Client: What surface of the target does this nanobody cover?

Consultant: It covers a mostly helical face of a bacterial UPF0033 domain-containing protein. A hydrophobic patch, formed by a loop and the helix after it, is bordered by lysines, and another helix contributes a tryptophan, an aspartate and an arginine. All the structures and binding effects here are predicted, and none is measured.

Client: The target sequence is: MAEIKPDVIRDCKGMSCPLPVLHTKKAIDKMEVGQILKMETLDPASWGDLQAWVQRTGNEMVDMKREEGGVHIYYIKKLR

The starting nanobody is: QWQLVESGGGLVQAGGSLRLSCTASGFTSELFMMGWYRQTAGNEREWVAFIDSDGFSSYADSVKGRFTISRDNAKNTVYLQMNSLKPEDTAVYYCAAFLFASYESDEYNVYWGQGTPVTVSS

Here is the predicted structure of the unmutated complex.
């Protein structure tokens, strides 16, 4: 399996909704098209919110992972 | 210089409706997100809903299907339509606005309104 190498990493595990979405939006706005953002959250609402946000904005959720301890990991590719 | 002015709280019977408003003024940059939190005695503020500058919205599970957040960008106003109210919705409701300190910074500020009490009686 190919390893996804992110260009930008943001740790939002200490944050609750809506902060992970806010930080994702900020990070994507500063990135170049084609770059990949890795986001980490603990907030359960982010699983749905980040998917919806990525779809609404025309970007791509390349991968999503749930890990032990409730950690969620997202790989988001900037397309627009 | 900035203000968040809330209104619309009050007393209502279970099953009823209320509409909260929050008008923002005096902010020097675009508000990226606004939302509503609520707080009951002895507990931390609980997130209820948010809406971003592009109209993307999300809700806490406890209010989905009953509450609707919306915004009027021309008036810098955010609304929370609360339907099918339950006694468990009794709380002080706070408007929140989120703003990054600058384009280059990941630091953000949360700006709070004064709170508007909502009481739902059985």
């Amino acid at each position: 399996m190919a390893e996804i190498k992110p260009d930008v990493i943001r740790d939002c595990k200490g944050m609750s909704c809506p902060l992970p979405v806010l930080h994702t939006k900020k990070a994507i706005d500063k990135m170049e098209v084609g770059q990949i953002l890795k986001m980490e959250t603990l907030d359960p609402a982010s699983w749905g919110d980040l998917q919806a946000w990525v779809q609404r904005t025309g970007n791509e959720m390349v991968d999503m992972k749930r890990e032990e301890g409730g950690v969620h990991i997202y790989y988001i590719k900037k397309l627009r | 210089q900035w203000q968040l002015v809330e209104s619309g709280g009050g007393l209502v019977q279970a099953g009823g409706s209320l509409r909260l408003s929050c008008t923002a003024s005096g902010f020097t940059s675009e508000l990226f997100m606004m939302g509503w939190y609520r707080q009951t005695a002895g507990n931390e503020r609980e997130w209820v809903a948010f809406i971003d500058s592009d109209g993307f919205s999300s809700y806490a599970d406890s209010v989905k299907g009953r509450f609707t957040i919306s915004r009027d960008n021309a008036k810098n106003t955010v609304y929370l339509q609360m339907n099918s109210l339950k006694p468990e919705d009794t709380a002080v409701y706070y408007c929140a606005a989120f703003l990054f300190a600058s384009y280059e910074s990941d630091e953000y500020n949360v700006y709070w309104g004064q709170g508007t009490p909502v009481t739902v009686s059985s």

How do they meet?

Consultant: I number residues sequentially along each chain, without an antibody scheme. The binder's Met33 in CDR1, Phe50 in CDR2 and Phe98 in CDR3 share the patch made by target Pro18, Leu19, Val21 and Leu22. CDR2 also reaches target Lys25 and the helix bearing Trp53, while CDR3 runs past target Lys26 and Lys30. Each mutant is built on, and compared with, the best design so far, called the parent sequence.

Client: What happens with leucine in place of the binder's Phe56?

Consultant: That mutant is a poorer predicted binder. In the parent sequence, this CDR2 ring lies against target Val21, Ala52, Trp53 and Arg56. Leucine is smaller and may fill that site less well, but the mutant cannot be placed reliably on the target, so its contacts are unknown.

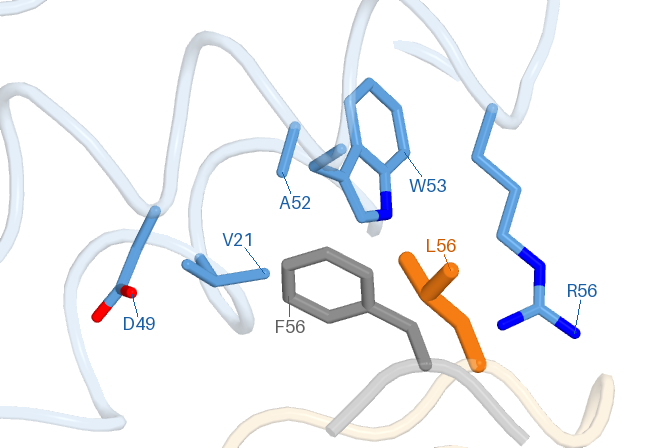
Leucine in place of Phe56 near target Val21, Ala52, Trp53 and Arg56, with the old side chain gray, the new one orange and target residues blue. These views use one predicted model apiece and draw its polar contacts as dashes; the text goes by what most predictions agree on, which may be fewer bonds.

Client: And alanine in place of Met33?

Consultant: Predicted affinity rises, and this mutant becomes the parent sequence. The methionine in CDR1 touches target Pro18, Val21 and Leu22, whereas alanine reaches only Leu22. However, the binder's Phe50 now also rests against Leu22. A shorter side chain may give that ring room to settle onto the hydrophobic patch.

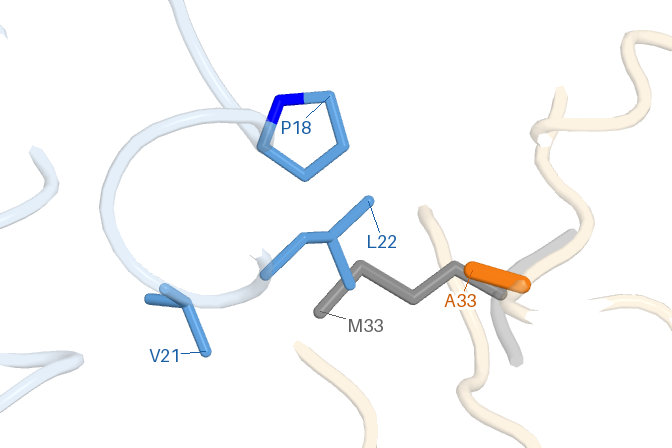
Alanine in place of Met33, beside target Pro18, Val21 and Leu22.

Client: With Ala33 present, what about leucine in place of Phe56?

Consultant: The edit is expected to hurt here too, so phenylalanine stays. Leucine only grazes target Trp53 and Thr57, giving up the ring's broad packing. Hydrogen bonds from binder Ser53, Ser58 and the Asp54 backbone also disappear, and a new backbone bond between binder Ser57 and target Arg56 apparently does not compensate.

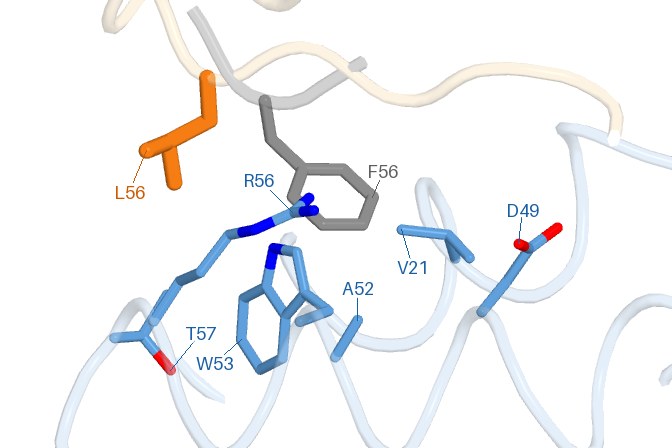
Leucine in place of Phe56, with target Val21, Trp53, Arg56 and Thr57.

Client: How does isoleucine in place of Phe56 fare?

Consultant: It is predicted to impair binding and is not kept. Isoleucine lies against target Trp53, Arg56 and Thr57 but misses Val21 and Ala52, and binder Ser53 loses its hydrogen bond to target Lys25. Being hydrophobic seems insufficient here without the reach of a flat ring.

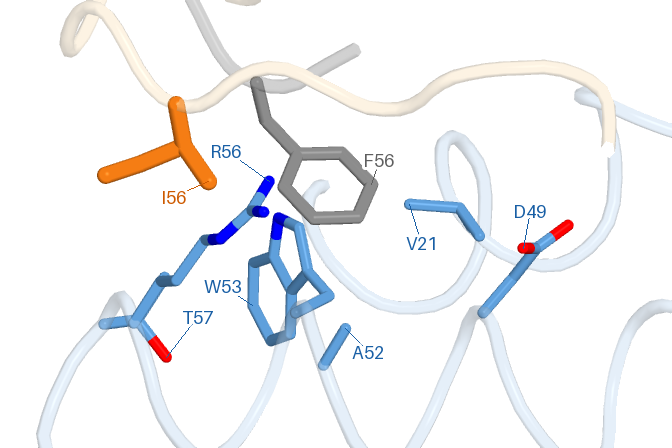
Isoleucine in place of Phe56, with target Val21, Ala52, Trp53, Arg56 and Thr57.

Client: What does aspartate in place of Phe32 do?

Consultant: It gives a better predicted binder, so Asp32 joins Ala33 in the parent sequence. The CDR1 phenylalanine leans on target Leu22, Lys25 and Lys26, while aspartate just brushes Leu22. The contacts alone do not explain the gain. A negative charge may suit the nearby lysines better than a bulky ring, although this mutant shows no salt bridge from Asp32.

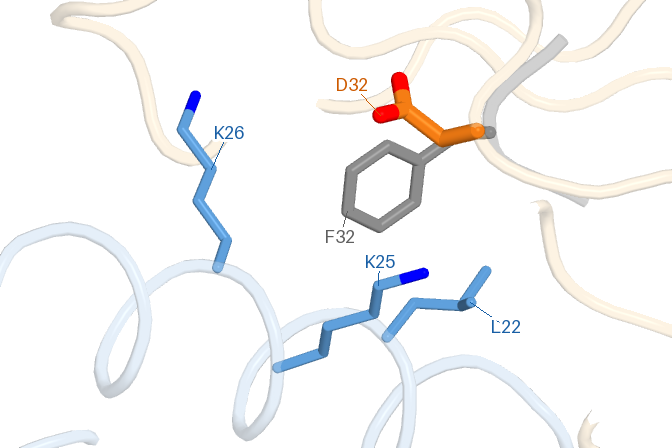
Aspartate in place of Phe32, near target Leu22, Lys25 and Lys26.

Client: In CDR3, what about leucine in place of Phe100?

Consultant: That is predicted to be tolerated, with no gain, so the parent sequence stands. Phenylalanine covers target Leu22, His23 and Lys26, and leucine retains only Lys26. Binder Ser102 and Ser105 also lose backbone hydrogen bonds to that lysine, and binder Tyr103 leaves target Lys30. These contacts may contribute less than their extent suggests.

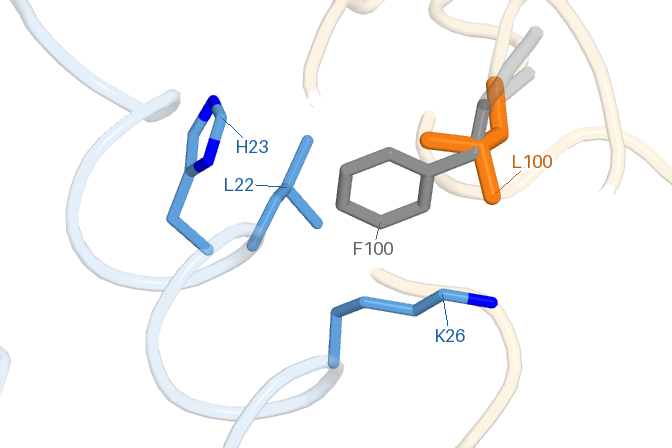
Leucine in place of Phe100, beside target Leu22, His23 and Lys26.

Client: And glutamate in place of Phe56?

Consultant: Predicted affinity falls sharply, and the edit is dropped. Glutamate forms a salt bridge with target Arg56, but the ring's packing is gone. Hydrogen bonds from binder Ser58 and the Asp54 backbone vanish, and Asp54 ends up near the like charge of target Asp29. An ion pair seems a poor exchange for covering this largely nonpolar site.

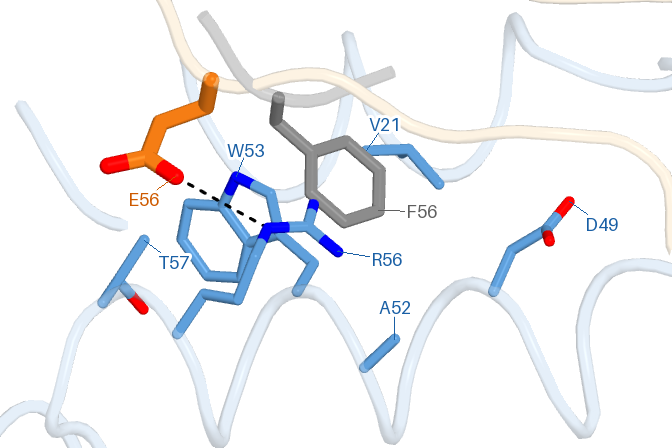
Glutamate in place of Phe56, with target Val21, Asp49, Trp53 and Arg56.

Client: What of a mutant with glutamine in place of both Phe56 and Asp106?

Consultant: The pair is predicted to be damaging, and neither edit is kept. Gln56 trades the ring's packing for a hydrogen bond to target Arg56. In CDR3, Gln106 replaces a salt bridge to target Arg10 with a hydrogen bond and packing. Target Lys26 gains a salt bridge with binder Asp32 but loses backbone bonds with binder Ser102 and Tyr103. Losing the ring is a plausible cause, though the edits' effects cannot be separated.

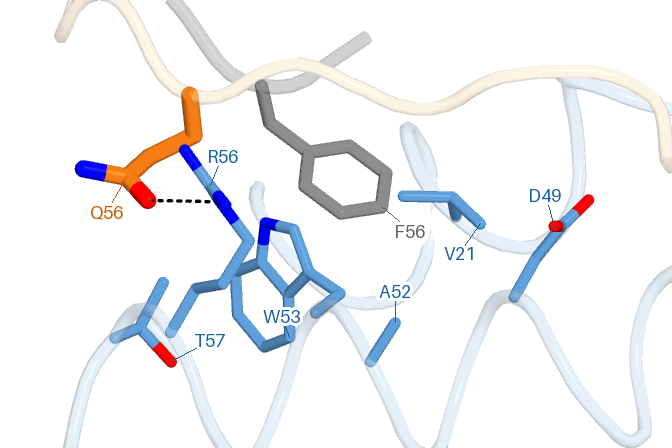
Glutamine in place of Phe56, with target Val21, Ala52, Trp53 and Arg56.

Client: How about phenylalanine in place of Asp54?

Consultant: This is a poorer predicted binder, so aspartate remains. In CDR2, Asp54 makes a salt bridge with target Lys25 and a backbone hydrogen bond to target Arg56. Phenylalanine merely rests against Lys25, and binder Asp52 and Ser53 lose their polar links to that lysine too. These neighbours appear to hold its charged tip as a group.

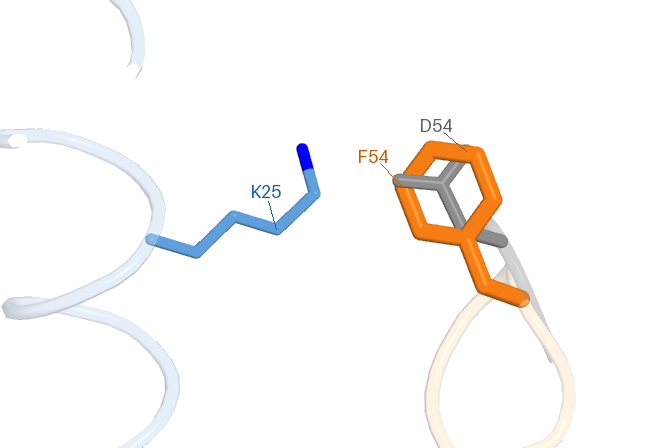
Phenylalanine in place of Asp54, next to target Lys25.

Client: What follows from aspartate in place of Glu104?

Consultant: Predicted binding is essentially unchanged, and the parent sequence stays. Either residue at this CDR3 position only skims target Lys26 and Lys30. Shortening a peripheral side chain while keeping its charge probably disturbs little.

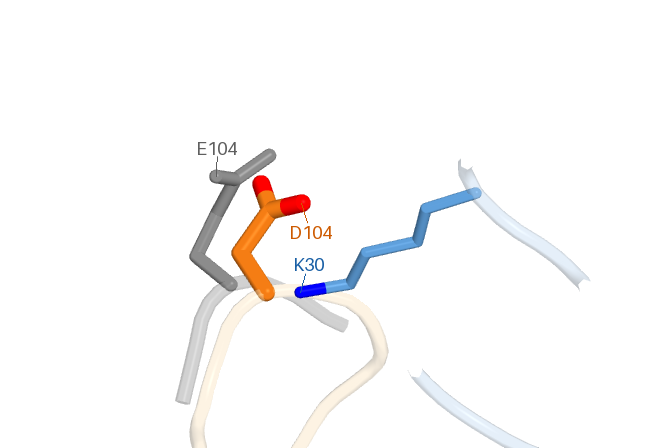
Aspartate in place of Glu104, near target Lys30.

Client: And tyrosine in place of Gly55, together with aspartate in place of Ser105?

Consultant: The combination is expected to be neutral and is not carried forward. In CDR2, tyrosine makes only glancing contact with target Arg56, as glycine does. In CDR3, Asp105 has no lasting contact, where serine has a backbone hydrogen bond to target Lys26. Binder Ser102 also loses its bond to that lysine, and binder Phe100 leaves target His23, again suggesting some slack in this loop.

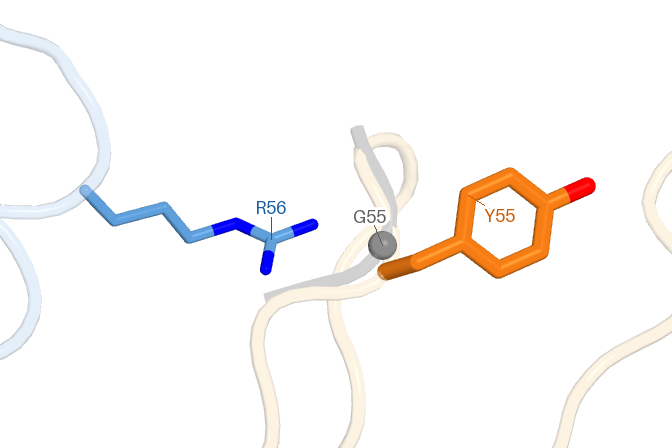
Tyrosine in place of Gly55, near target Arg56.

Client: What about arginine in place of Phe56?

Consultant: It is predicted to impair binding severely and is discarded. Arginine forms a salt bridge with target Asp49, hydrogen bonds to its backbone, and still lies along target Trp53 and Arg56. Yet the ring's contacts with target Val21 and Ala52 are missing. The new polar bonds probably cannot repay that loss and the cost of partly burying a charge.

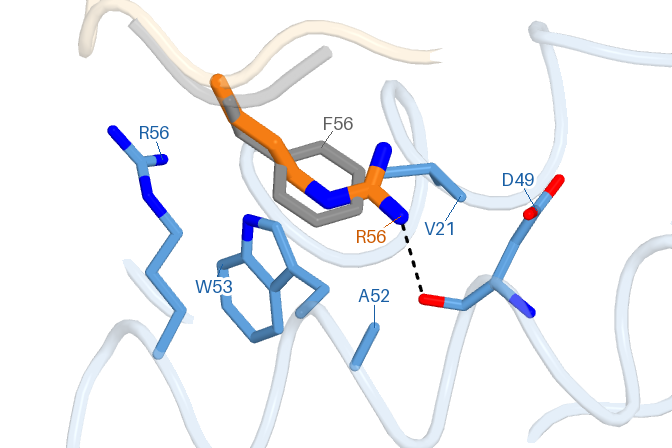
Arginine in place of Phe56, with target Val21, Asp49, Ala52, Trp53 and Arg56.

Client: How does tyrosine in place of Phe98 fare, with leucine in place of Tyr108?

Consultant: Predicted affinity rises greatly, and both CDR3 edits enter the parent sequence. Tyr98 covers target Pro18, Leu19 and Leu22 just as phenylalanine does, with no hydrogen bond to the target evident for its hydroxyl. Position 108 shifts from target Leu19 to Leu22 and His23. The pair may fit the hydrophobic patch more snugly, but neither edit appears alone, so neither can take the credit.

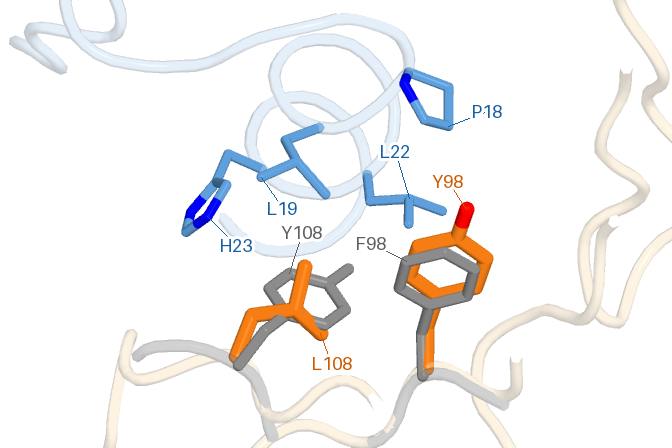
Tyrosine in place of Phe98 and leucine in place of Tyr108, with target Pro18, Leu19, Leu22 and His23.

Client: And glycine in place of Ser58?

Consultant: That is expected to hurt, so serine is retained. This CDR2 residue hydrogen bonds to target Asp49, while glycine makes no stable contact. The missing bond is the simplest explanation, and extra backbone flexibility may add to the cost.

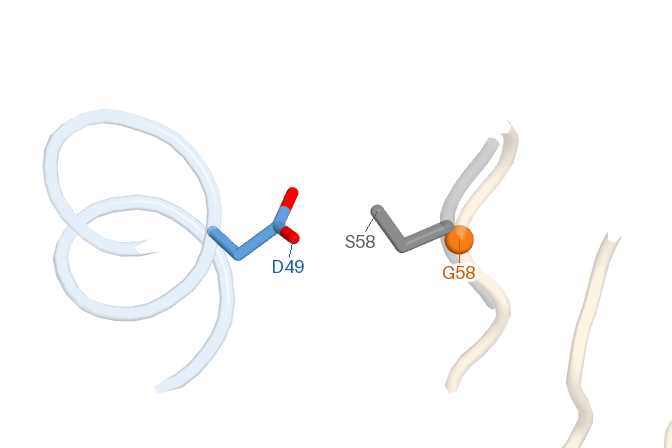
Glycine in place of Ser58, near target Asp49.

Client: What about arginine in place of Ala33, plus tryptophan in place of Tyr103?

Consultant: This mutant is a far poorer predicted binder and is set aside. In the parent sequence, Ala33 touches target Leu22, while Tyr103 in CDR3 rests on target Lys30 and makes a backbone hydrogen bond to Lys26. The mutant has no dependable modelled arrangement on the target. A long, charged residue could crowd the hydrophobic patch, but the tryptophan may contribute too.

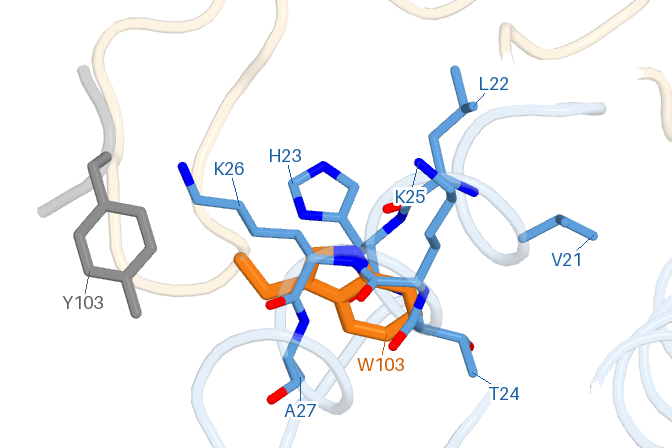
Tryptophan in place of Tyr103, overlaid on the parent sequence's pose, with target residues Val21 through Ala27.

Client: On the current parent sequence, what does leucine in place of Phe56 do?

Consultant: Predicted affinity falls steeply, so Phe56 stays. Leucine now sits against target Ala52, Trp53 and Arg56, but unlike the ring it does not reach Val21. That fits the idea that this position needs to span both target helices.

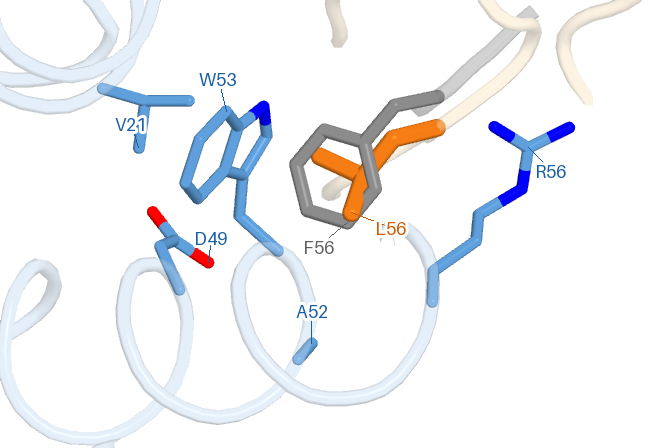
Leucine in place of Phe56, with target Val21, Ala52, Trp53 and Arg56.

Client: How about phenylalanine in place of Tyr103?

Consultant: The edit is predicted to be tolerated, without enough difference to change the parent sequence. Phenylalanine keeps the backbone hydrogen bond to target Lys26 and the contact with Lys30, and also touches Asp29. Binder Ser105 loses its backbone bond to that same Lys26. The tyrosine hydroxyl appears dispensable.

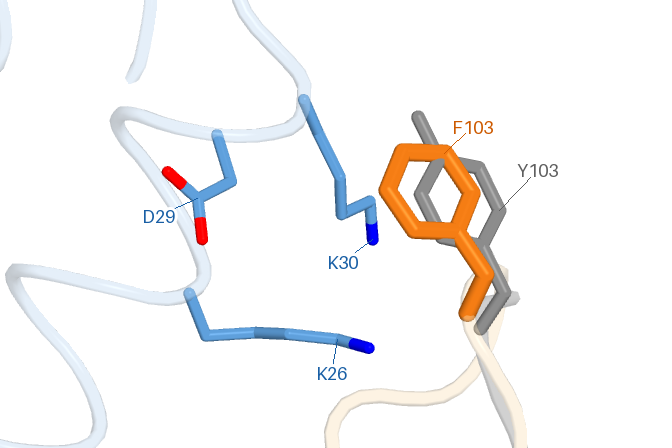
Phenylalanine in place of Tyr103, beside target Lys26, Asp29 and Lys30.

Client: And glutamine in place of Tyr103?

Consultant: Predicted affinity holds about level, and tyrosine remains. Glutamine gives up the packing against target Lys30 but preserves the backbone hydrogen bond to Lys26. A backbone bond needs no particular side chain, which may explain why the ring can go.

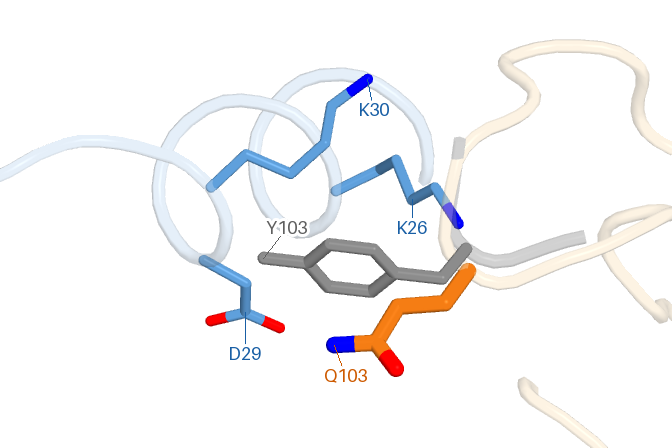
Glutamine in place of Tyr103, beside target Lys26, Asp29 and Lys30.

Client: What happens with tryptophan in place of both Asp54 and Phe100?

Consultant: Together they are predicted to be damaging, and neither is adopted. Trp54 keeps the backbone bond to target Arg56 but swaps the salt bridge with Lys25 for packing. Trp100 covers target Leu22, His23 and Lys26 as phenylalanine does, although binder Leu108 loses touch with His23. The missing salt bridge is a likely cause, given the result with phenylalanine at position 54, but Trp100 cannot be ruled out.

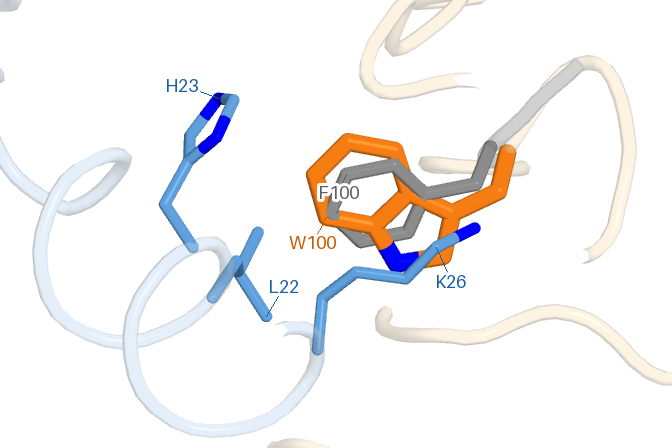
Tryptophan in place of Phe100, beside target Leu22, His23 and Lys26.

Client: Which design ranks highest overall?

Consultant: The one with aspartate in place of Phe32, alanine in place of Met33, tyrosine in place of Phe98 and leucine in place of Tyr108. It is a far better predicted binder than the starting nanobody, and its interface is modelled with confidence.

Its sequence is: QWQLVESGGGLVQAGGSLRLSCTASGFTSELDAMGWYRQTAGNEREWVAFIDSDGFSSYADSVKGRFTISRDNAKNTVYLQMNSLKPEDTAVYYCAAYLFASYESDELNVYWGQGTPVTVSS

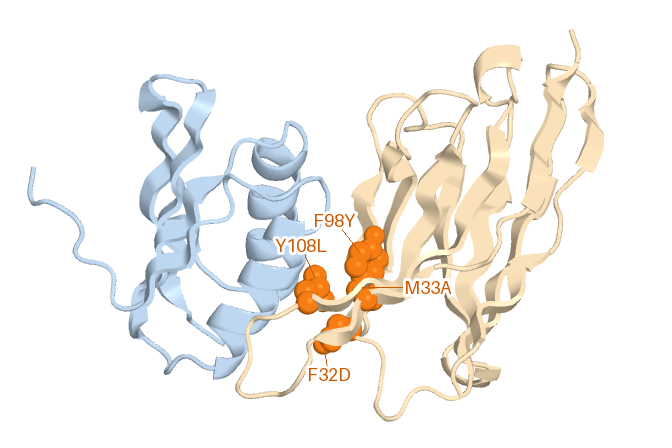
The whole final complex, with the target pale blue, the binder pale orange and the side chains that differ from the start as orange spheres.

Client: So what does this target want from a binder?

Consultant: In CDR2, the predictions favor phenylalanine at position 56, spanning target Val21, Ala52, Trp53 and Arg56. Around it they favor polar partners, with Asp54 facing target Lys25 and Ser58 facing target Asp49.

Over the hydrophobic patch, they favor a small alanine at binder position 33 and the combination of aromatic Tyr98 with aliphatic Leu108. At position 32, near the target's lysines, aspartate is preferred to phenylalanine. Binder positions 100, 103 and 104 appear more forgiving, at least for the single edits considered.

The predictions argue against aliphatic or charged replacements for binder Phe56, an aromatic ring at 54, glycine at 58 and, less certainly, a long charged residue at 33. On this surface, a new salt bridge is not expected to make up for losing a well-fitted ring.